# Substitutions in an antibody Fv against ribosomal protein eS24

The target was small ribosomal subunit protein eS24: MDIDIIEEDENPMLHRTDVRFEVVHDEATPSRLSVRDSLAATLNKDAEEVVIHKLDTKFGMRKTVGYAKVYDNPEYARDVEQDHMLERNKIVADGEEEAEEA

The starting Fv (heavy chain H: and light chain L:, each numbered sequentially, with target residues left unprefixed) was: VH: EVQLVESGGGLVKPGGSLRLSCAASGFTFSKYLMHWVRQTPEKRLEWVATISPDGNKKYFPDSVKGRFTISRDNAKNSLYLQMNSLRAEDTAVYYCARDDIGYLIRGNDDSSVWGQGTTVTVSS VL: DIVMTQTPLSLSVTPGQPASISCKSSQRVQDWDGNYFLNWYLQKPGQSPQLLIYYASKRFSGVPDRFSGSGSGTDFTLKISRVEAEDVGVYYCMQLLRVPFTFGGGTKVEIK

This is the structural model for those sequences.
């Protein structure tokens, strides 16, 4: 999949950049975690610094529009994000190991 | 006790330079985003600079960009403002401030502290 | 740049009476989650500014409950339900969403 960054909106006080992006894909709609991992790689960030908030696939197209919050480090993501959003993005609490991997 | 103490202010001619320091105590300095804010003789407040906790991100308004530099030494609990090419409109009381809203979200409520200020006068 | 406009410029209040200060921003100061990056500060005579309200409506620790903040969009209000002598000073609003961060021009509150 290919990631195009459409807009970046820096939020210094929350230690993050809010990112609007598009995913161009040759296959079925990509999963949240595969998009997160691809976006993190594109931005040269760790996966735990990237929190996917929205993914919308355009009807009849091989494009998905997304919104993510990209934190300066994983501690800020854990501090700022609500627990359900951390769970959907597989961001573990400090000192916990990721469950269900494999 | 959380404290911020500014120093280095004084009288300087237009075009001159000054370096302000802010000594921090009573908290883990390296965890906090830090600001410089100035108050003009007309009592208007103006944001001057912000630096991230690790010192890697720095922010300035256009009025001082290219002339002022912000830095920090986390080992010495110190914040600095280097002011070059000073102008009459830079005359103000300069405050350092800890005002990290992100830290307040984490439930720590002692994150808003301002120093007493140091006076910079730019005059012929 | 986001311009922050405060009204009134000054306010003379009988002790024990309410006070209200308006702050209007030229653009929204709301992030994509709907949080307002709008602070209120009080500068008492001879002192540095101190935080009263953050996120438009949340009271900072140690701030009396007679202070309240409200607002949405571009219109924000600081209210003091019963003004006391220690509330004298200049009140400033500030937006912290968009660089450059900007302050309102201030509202001087006095006791008459």
């Amino acid at each position: 999949m290919d990631i195009d960054i459409i807009e970046e909106d820096e939020n210094p006080m929350l230690h993050r950049t809010d990112v609007r992006f598009e995913v161009v894909h040759d296959e079925a709609t990509p999963s949240r975690l595969s998009v997160r991992d691809s976006l993190a790689a594109t931005l040269n960030k760790d996966a735990e610094e990237v929190v996917i908030h929205k993914l919308d696939t355009k009807f009849g197209m091989r494009k998905t529009v997304g919104y993510a919050k990209v934190y300066d480090n994983p501690e800020y993501a854990r501090d700022v994000e609500q627990d359900h959003m951390l769970e959907r993005n597989k961001i573990v609490a400090d000192g916990e190991e990721e469950a269900e991997e494999a | 006790e959380v404290q911020l103490v500014e120093s280095g202010g004084g009288l300087v001619k237009p075009g001159g330079s000054l370096r302000l320091s802010c000594a921090a105590s009573g908290f883990t300095f390296s965890k906090y985003l830090m600001h410089w804010v100035r108050q003009t003789p007309e009592k208007r407040l103006e944001w001057v600079a912000t630096i991230s906790p690790d010192g890697n991100k720095k922010y300035f308004p256009d009025s001082v960009k290219g002339r002022f530099t912000i830095s920090r030494d986390n080992a010495k609990n110190s914040l600095y403002l280097q002011m070059n090419s000073l102008r009459a409109e830079d005359t103000a009381v300069y405050y350092c401030a800890r005002d990290d809203i992100g830290y307040l979200i984490r439930g720590n409520d002692d994150s808003s502290v301002w120093g007493q200020g140091t006076t910079v006068t730019v005059s012929s | 740049d986001i311009v922050m406009t405060q009204t009134p410029l000054s306010l003379s209040v009988t002790p024990g009476q309410p006070a209200s200060i308006s702050c209007k921003s030229s653009q929204r100061v709301q992030d994509w989650d709907g949080n307002y990056f709008l602070n209120w500060y009080l500068q008492k005579p001879g002192q540095s500014p101190q935080l009263l309200i953050y996120y438009a409506s949340k009271r900072f620790s140690g701030v009396p409950d007679r202070f309240s903040g409200s607002g949405s969009g571009t219109d924000f209000t600081l209210k003091i339900s019963r003004v006391e002598a220690e509330d004298v000073g200049v009140y400033y609003c500030m937006q912290l969403l968009r660089v450059p961060f900007t302050f309102g021009g201030g509202t001087k509150v006095e006791i008459k």

All structures and binding effects described here were predicted by computation, and none was measured.

Design 1. With H:D99->L/H:D100->F, predicted affinity was much higher than for the starting Fv, and this design became the baseline. H:L99 only grazed M13, as the aspartate had, while H:F100 gave up a hydrogen bond to H15 and found no stable partner. The contacts did not explain the gain, though removing two CDR-H3 carboxylates may have suited an acidic target with a hydrophobic methionine nearby.

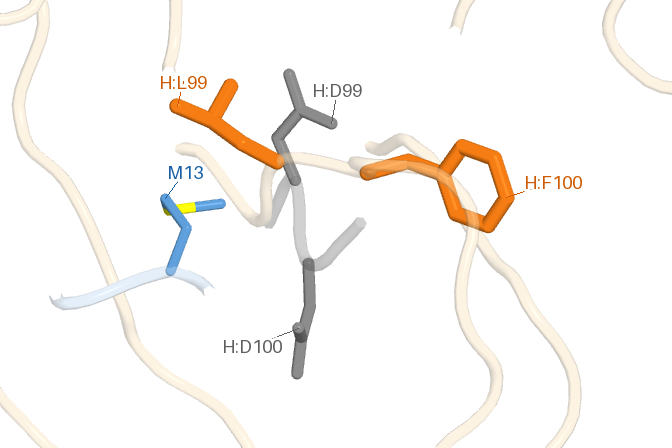
H:D99->L/H:D100->F near M13, with the old binder laid onto the new pose, old side chains gray, new ones orange and target residues blue. These views use one predicted model apiece and draw its polar contacts as dashes; the discussion ignores those that don't recur across predictions.

Design 2. H:L33->I/L:L97->H/L:F101->M made predicted affinity much lower. In the baseline, H:L33 lay against M13 and H15, L:F101 covered P12 and M13, and L:L97 made a backbone hydrogen bond to N11. All three substitutions thus bordered one target loop, but the variant could not be placed reliably, leaving its contacts unknown.

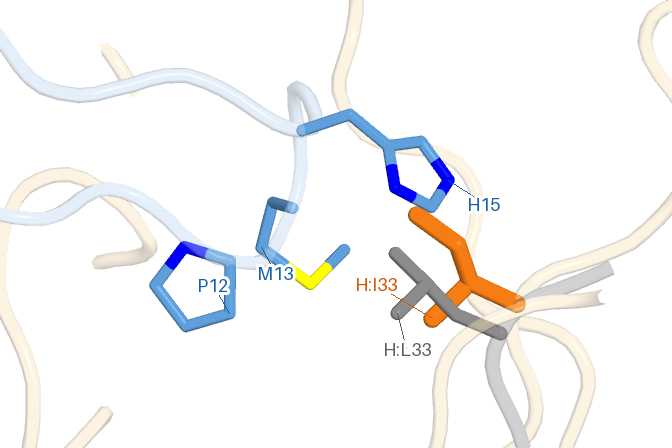
H:L33->I with P12, M13 and H15.

Design 3. Predicted affinity was lower after H:Y103->P/L:W32->S/L:R98->N. In CDR-L1, L:W32 had spread across D18, V19, H53, Y67, A68 and K69, whereas serine offered only a hydrogen bond to K69. L:N98 stayed against D9 but lacked the arginine's salt bridge to D18, and neither residue at H:103 engaged the target. Lost ring surface and charge pairing probably outweighed a new contact between H:I105 and Q82.

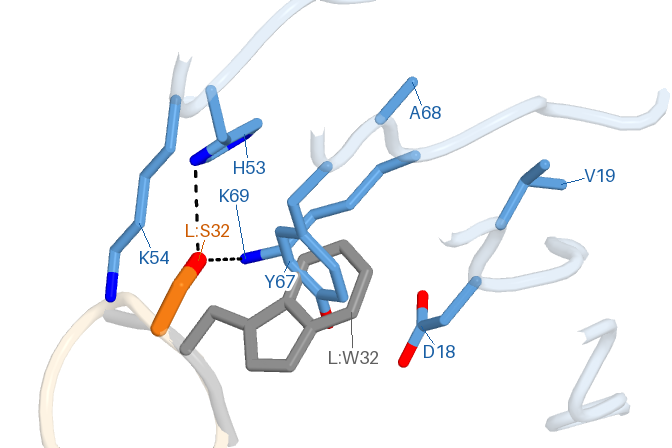
L:W32->S with D18, V19, H53, Y67 and K69.

Design 4. H:Y103->L/H:L104->K/H:R106->H left predicted affinity about the same, so the baseline was kept. H:L103 reached V80, and H:K104 settled against D79 and formed a salt bridge with D83, but H:H106 lost the arginine's contact with D79. Gains and losses along CDR-H3 may have cancelled.

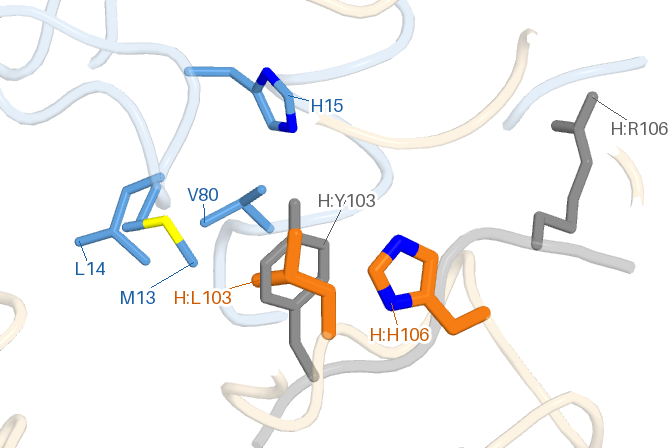
H:Y103->L/H:R106->H with M13, L14, H15 and V80, the old binder overlaid on the new pose.

Design 5. The substitutions L:W32->N/L:D33->L/L:R98->K gave much lower predicted affinity. The tryptophan's broad contact shrank to a hydrogen bond with H53, L:L33 touched Q82 instead of pairing with K69, and the salt bridge from L:98 moved from D18 to D9. The binder also shifted, bringing H:I105 against Y76. Losing both the ring and the carboxylate plausibly loosened CDR-L1's hold on the target's strands.

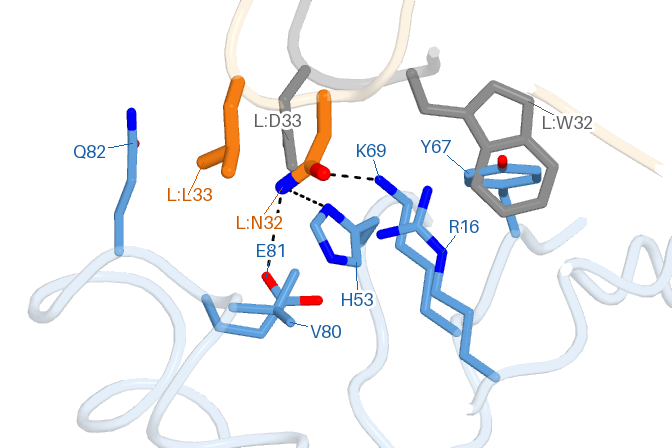
L:W32->N/L:D33->L with H53, Y67, K69 and Q82.

Design 6. For L:R98->K/L:F101->P, predicted affinity was far lower. No dependable pose emerged to show what became of the arginine's contacts with D9 and D18, or the phenylalanine's with P12 and M13. Proline lacks an aromatic face and restricts the backbone, so it may have disrupted CDR-L3, although its effect was not separated from the lysine's.

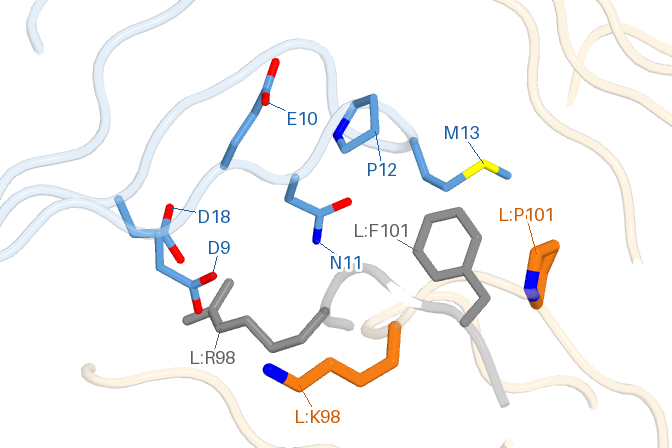
L:R98->K/L:F101->P with D9 through M13 and D18.

Design 7. H:P53->H/H:L99->W/L:L97->N sent predicted affinity much lower. H:H53 traded contact with H15 for a hydrogen bond to Y76, and H:W99 pressed against M13, while L:N97 lost the backbone hydrogen bond to N11. Elsewhere, L:L96 came away from M13 and L:W32 from D18. The bulky new tryptophan may have gained its contact at the light chain's expense.

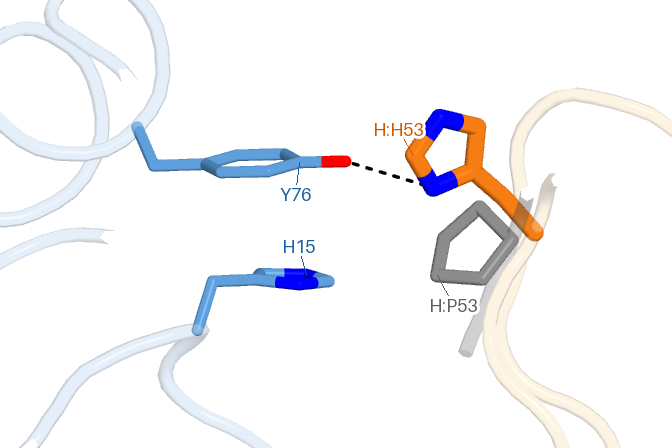
H:P53->H with H15 and Y76.

Design 8. Much lower predicted affinity followed H:I101->P/L:F37->T/L:L97->V. H:I101 had rested on M13 and L14, but proline merely brushed M13. Threonine lost the contact of L:F37 with L14, and the backbone hydrogen bond from L:97 to N11 disappeared. Although L:W32 picked up R20, uncovering the hydrophobic pair M13 and L14 was a likely cost.

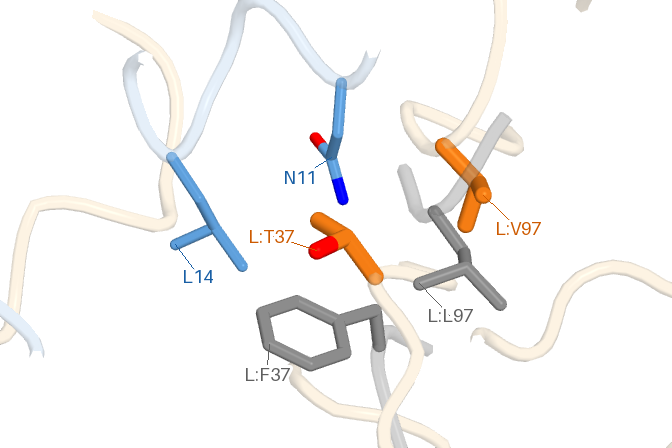
L:F37->T/L:L97->V with N11 and L14.

Design 9. With H:K57->N/L:W32->Y/L:L97->Y, predicted affinity came out far lower. Neutral H:N57 lost the lysine's salt bridges to E10 and D72. L:Y32 sat on R20 and Y67 with a backbone hydrogen bond to K54, and L:Y97 bonded to D9 in place of N11. Nearby, L:D33 bonded to H53, and L:D31 paired with K69 but approached the like-charged D18. These new polar contacts apparently could not replace those removed.

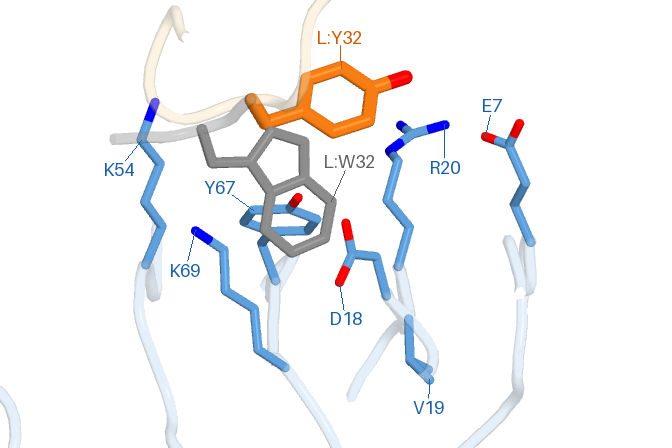
L:W32->Y with D18, R20, K54, Y67 and K69.

Design 10. H:L33->V/H:P53->D/H:R106->K gave higher predicted affinity, and all three substitutions entered the baseline. Where arginine had simply leaned on D79, H:K106 added a salt bridge to D83, hydrogen bonds to the backbone of R78 and E81, and a backbone-to-backbone bond with D79. Its compact ammonium group seemed to suit this oxygen-rich site. H:D53 left H15 to hydrogen-bond with Y76, and the smaller H:V33 only skimmed P12, M13 and H15. Meanwhile, H:T50 met P12, H:L99 closed onto M13 and L:R28 paired with E7, so the gain could have had several sources.

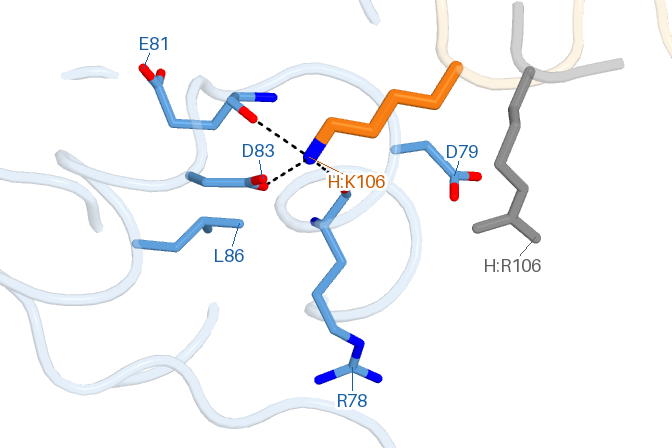
H:R106->K with R78, D79, E81 and D83, the old binder overlaid on the new pose.

Design 11. Against the new baseline, H:D53->Y/L:D33->G/L:R98->S had much lower predicted affinity. H:Y53 touched H15 and Y76 but lacked the aspartate's hydrogen bond. Glycine removed a salt bridge to K69 and a hydrogen bond to H53, and serine removed a salt bridge to D9. L:L97 also slipped off D9, and L:F101 off N11, suggesting that the charged residues had helped seat the light chain.

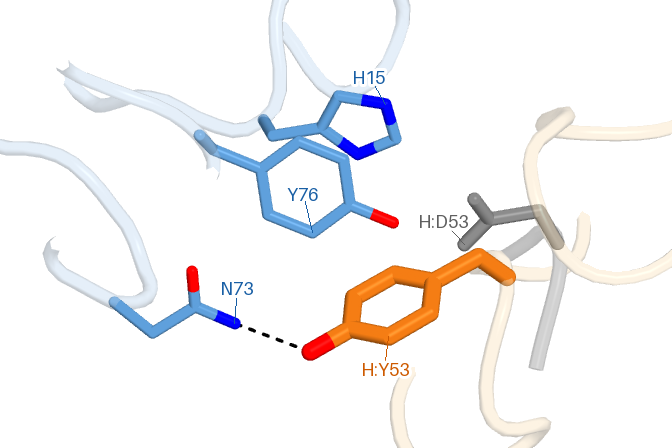
H:D53->Y with H15, N73 and Y76.

Design 12. Predicted affinity was lower for H:D53->P/H:F100->H/H:K106->R. Proline returned from Y76 to H15, and H:H100 stayed as marginal to M13 as phenylalanine had been. H:R106 still touched D79 but lost the lysine's hydrogen bonds and its bridge to D83, while L:L97 left D9. Arginine's broader head seemed a poorer fit despite its equal charge, though it was not tested alone.

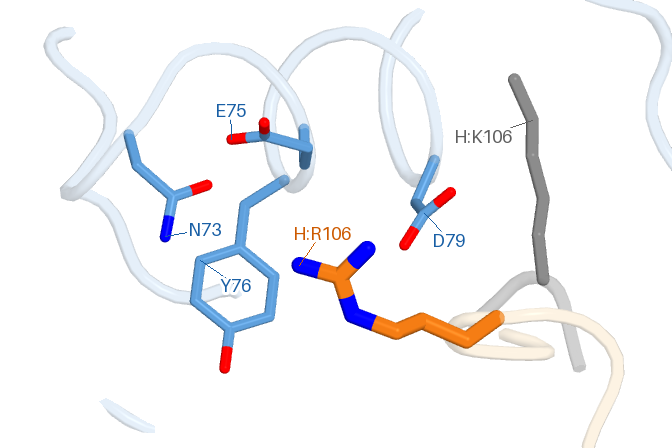
H:K106->R with N73, E75, Y76 and D79, the old binder overlaid on the new pose.

Design 13. H:V33->L/L:D31->N/L:R98->L resulted in far lower predicted affinity. The light-chain substitutions erased salt bridges to R16 and D9, respectively. H:L33 regained M13 and H15, but H:T50 lost P12, H:L99 lost M13 and H:K106 lost its bond to E81. Fresh contacts from H:K57 and H:Y59 to E10, and from L:W32 to H53, apparently did not compensate.

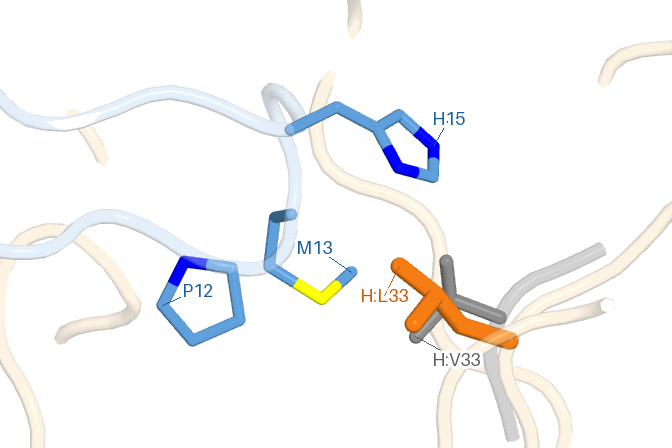
H:V33->L with P12, M13 and H15.

Design 14. The pair H:Y103->L/L:R28->W made predicted affinity lower. H:L103 reached L14, where tyrosine had held no lasting contact, but L:W28 abandoned the arginine's salt bridges to E7 and D9. H:D53 also eased off Y76, and H:K106 lost hydrogen bonds to D79 and E81. The added hydrophobic contact was probably worth less than these polar ones.

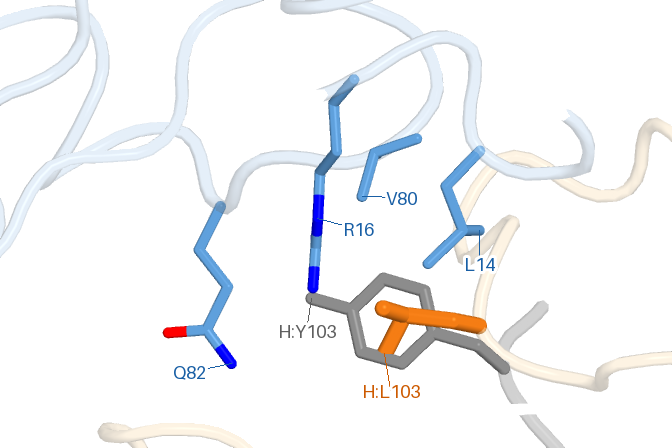
H:Y103->L with L14, R16, V80 and Q82.

Design 15. After H:Y103->M/L:W32->F/L:F101->V, predicted affinity was much lower. In the baseline, H:Y103 had no stable partner, L:W32 lay on R20 and Y67, and L:F101 covered N11, P12 and M13. The variant's placement was too uncertain to interpret. The same had happened in designs 2 and 6, which also replaced L:F101, hinting that this ring mattered.

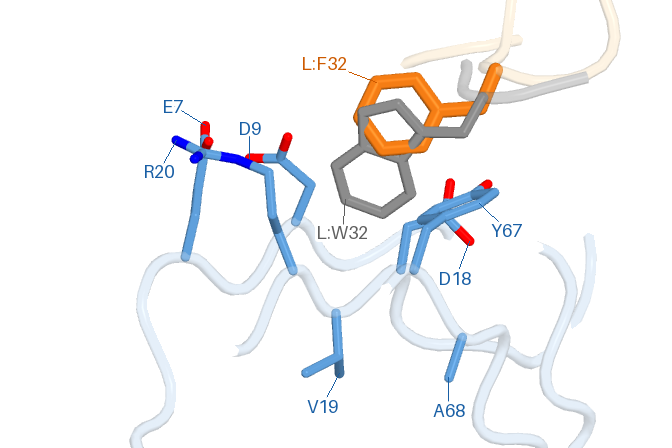
L:W32->F with D18, V19, R20, Y67 and A68.

Design 16. H:L99->N/L:D33->R/L:L96->K yielded far lower predicted affinity. Both leucines had flanked M13, L:L96 had made a backbone hydrogen bond to N11, and L:D33 had engaged H53 and K69. Without a trustworthy model the cause remained open, but polar groups around methionine and an arginine facing K69 would both be expected to fit poorly.

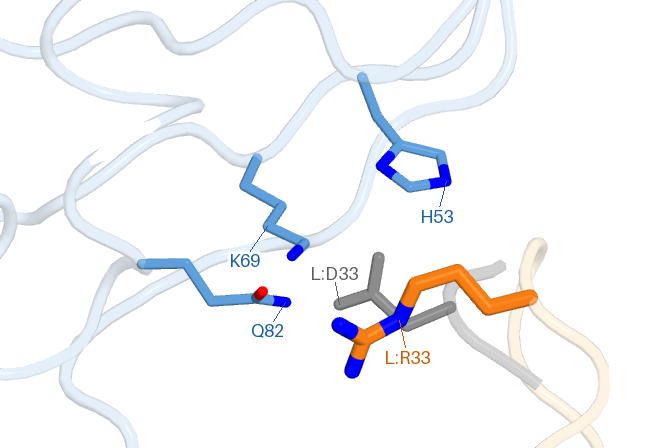
L:D33->R with H53, K69 and Q82, the variant laid onto the earlier design's pose.

Design 17. With H:D53->P/L:W32->F/L:Y55->F, predicted affinity was higher, and the design became the baseline. Whereas tryptophan had lain on R20 and Y67, L:F32 nestled against D18, V19, H53, Y67 and A68 and made a backbone hydrogen bond to H53. H:P53 exchanged Y76 for H15, and neither residue at L:55 held the target. H:V33 settled onto M13, although L:D33 drew near the like-charged E81. The smaller ring may have fitted the strands better, but no design isolated that substitution.

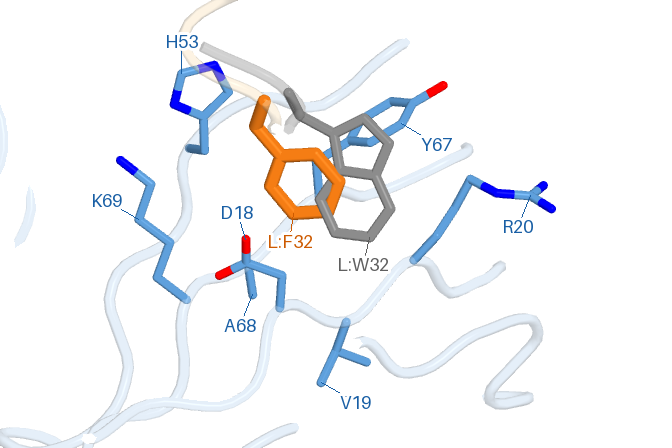
L:W32->F with D18, V19, R20, H53, Y67 and A68.

Design 17 was the best overall, with much higher predicted affinity than the starting Fv. It carried H:L33->V/H:D99->L/H:D100->F/H:R106->K/L:W32->F/L:Y55->F, and its sequence was: VH: EVQLVESGGGLVKPGGSLRLSCAASGFTFSKYVMHWVRQTPEKRLEWVATISPDGNKKYFPDSVKGRFTISRDNAKNSLYLQMNSLRAEDTAVYYCARLFIGYLIKGNDDSSVWGQGTTVTVSS VL: DIVMTQTPLSLSVTPGQPASISCKSSQRVQDFDGNYFLNWYLQKPGQSPQLLIYFASKRFSGVPDRFSGSGSGTDFTLKISRVEAEDVGVYYCMQLLRVPFTFGGGTKVEIK

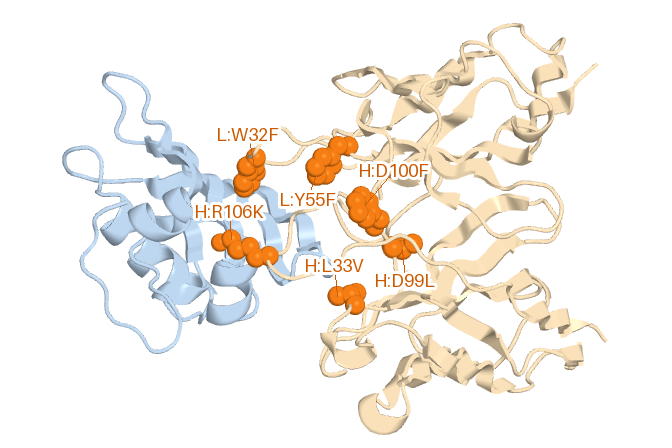
The whole final complex, with the target pale blue, the binder pale orange and side chains that differ from the start as orange spheres.

Taken together, the predictions favored a hydrophobic cradle for the target's P12, M13 and L14, built from H:V33, H:L99, H:I101, L:F37 and L:F101, with backbone hydrogen bonds from L:L96 and L:L97 to N11. On the neighboring strands they favored an aromatic ring at L:32, with phenylalanine in the best design. At the acidic stretch from D79 to D83, they favored lysine at H:106. Complementary charges completed the interface: L:R28 with E7 and D9, L:R98 with D9, H:K57 with D72, L:D31 with R16 and L:D33 with K69.

Because substitutions always came in groups, each preference remained an inference. Both proline and aspartate at H:53 appeared in improved designs, whereas added contacts at H:103 brought no net gain. The predictions argued against replacing L:F101 or L:L97, putting small polar residues at L:32, stripping hydrophobic cover from M13 and L14, and neutralizing or reversing the charges that paired with the target.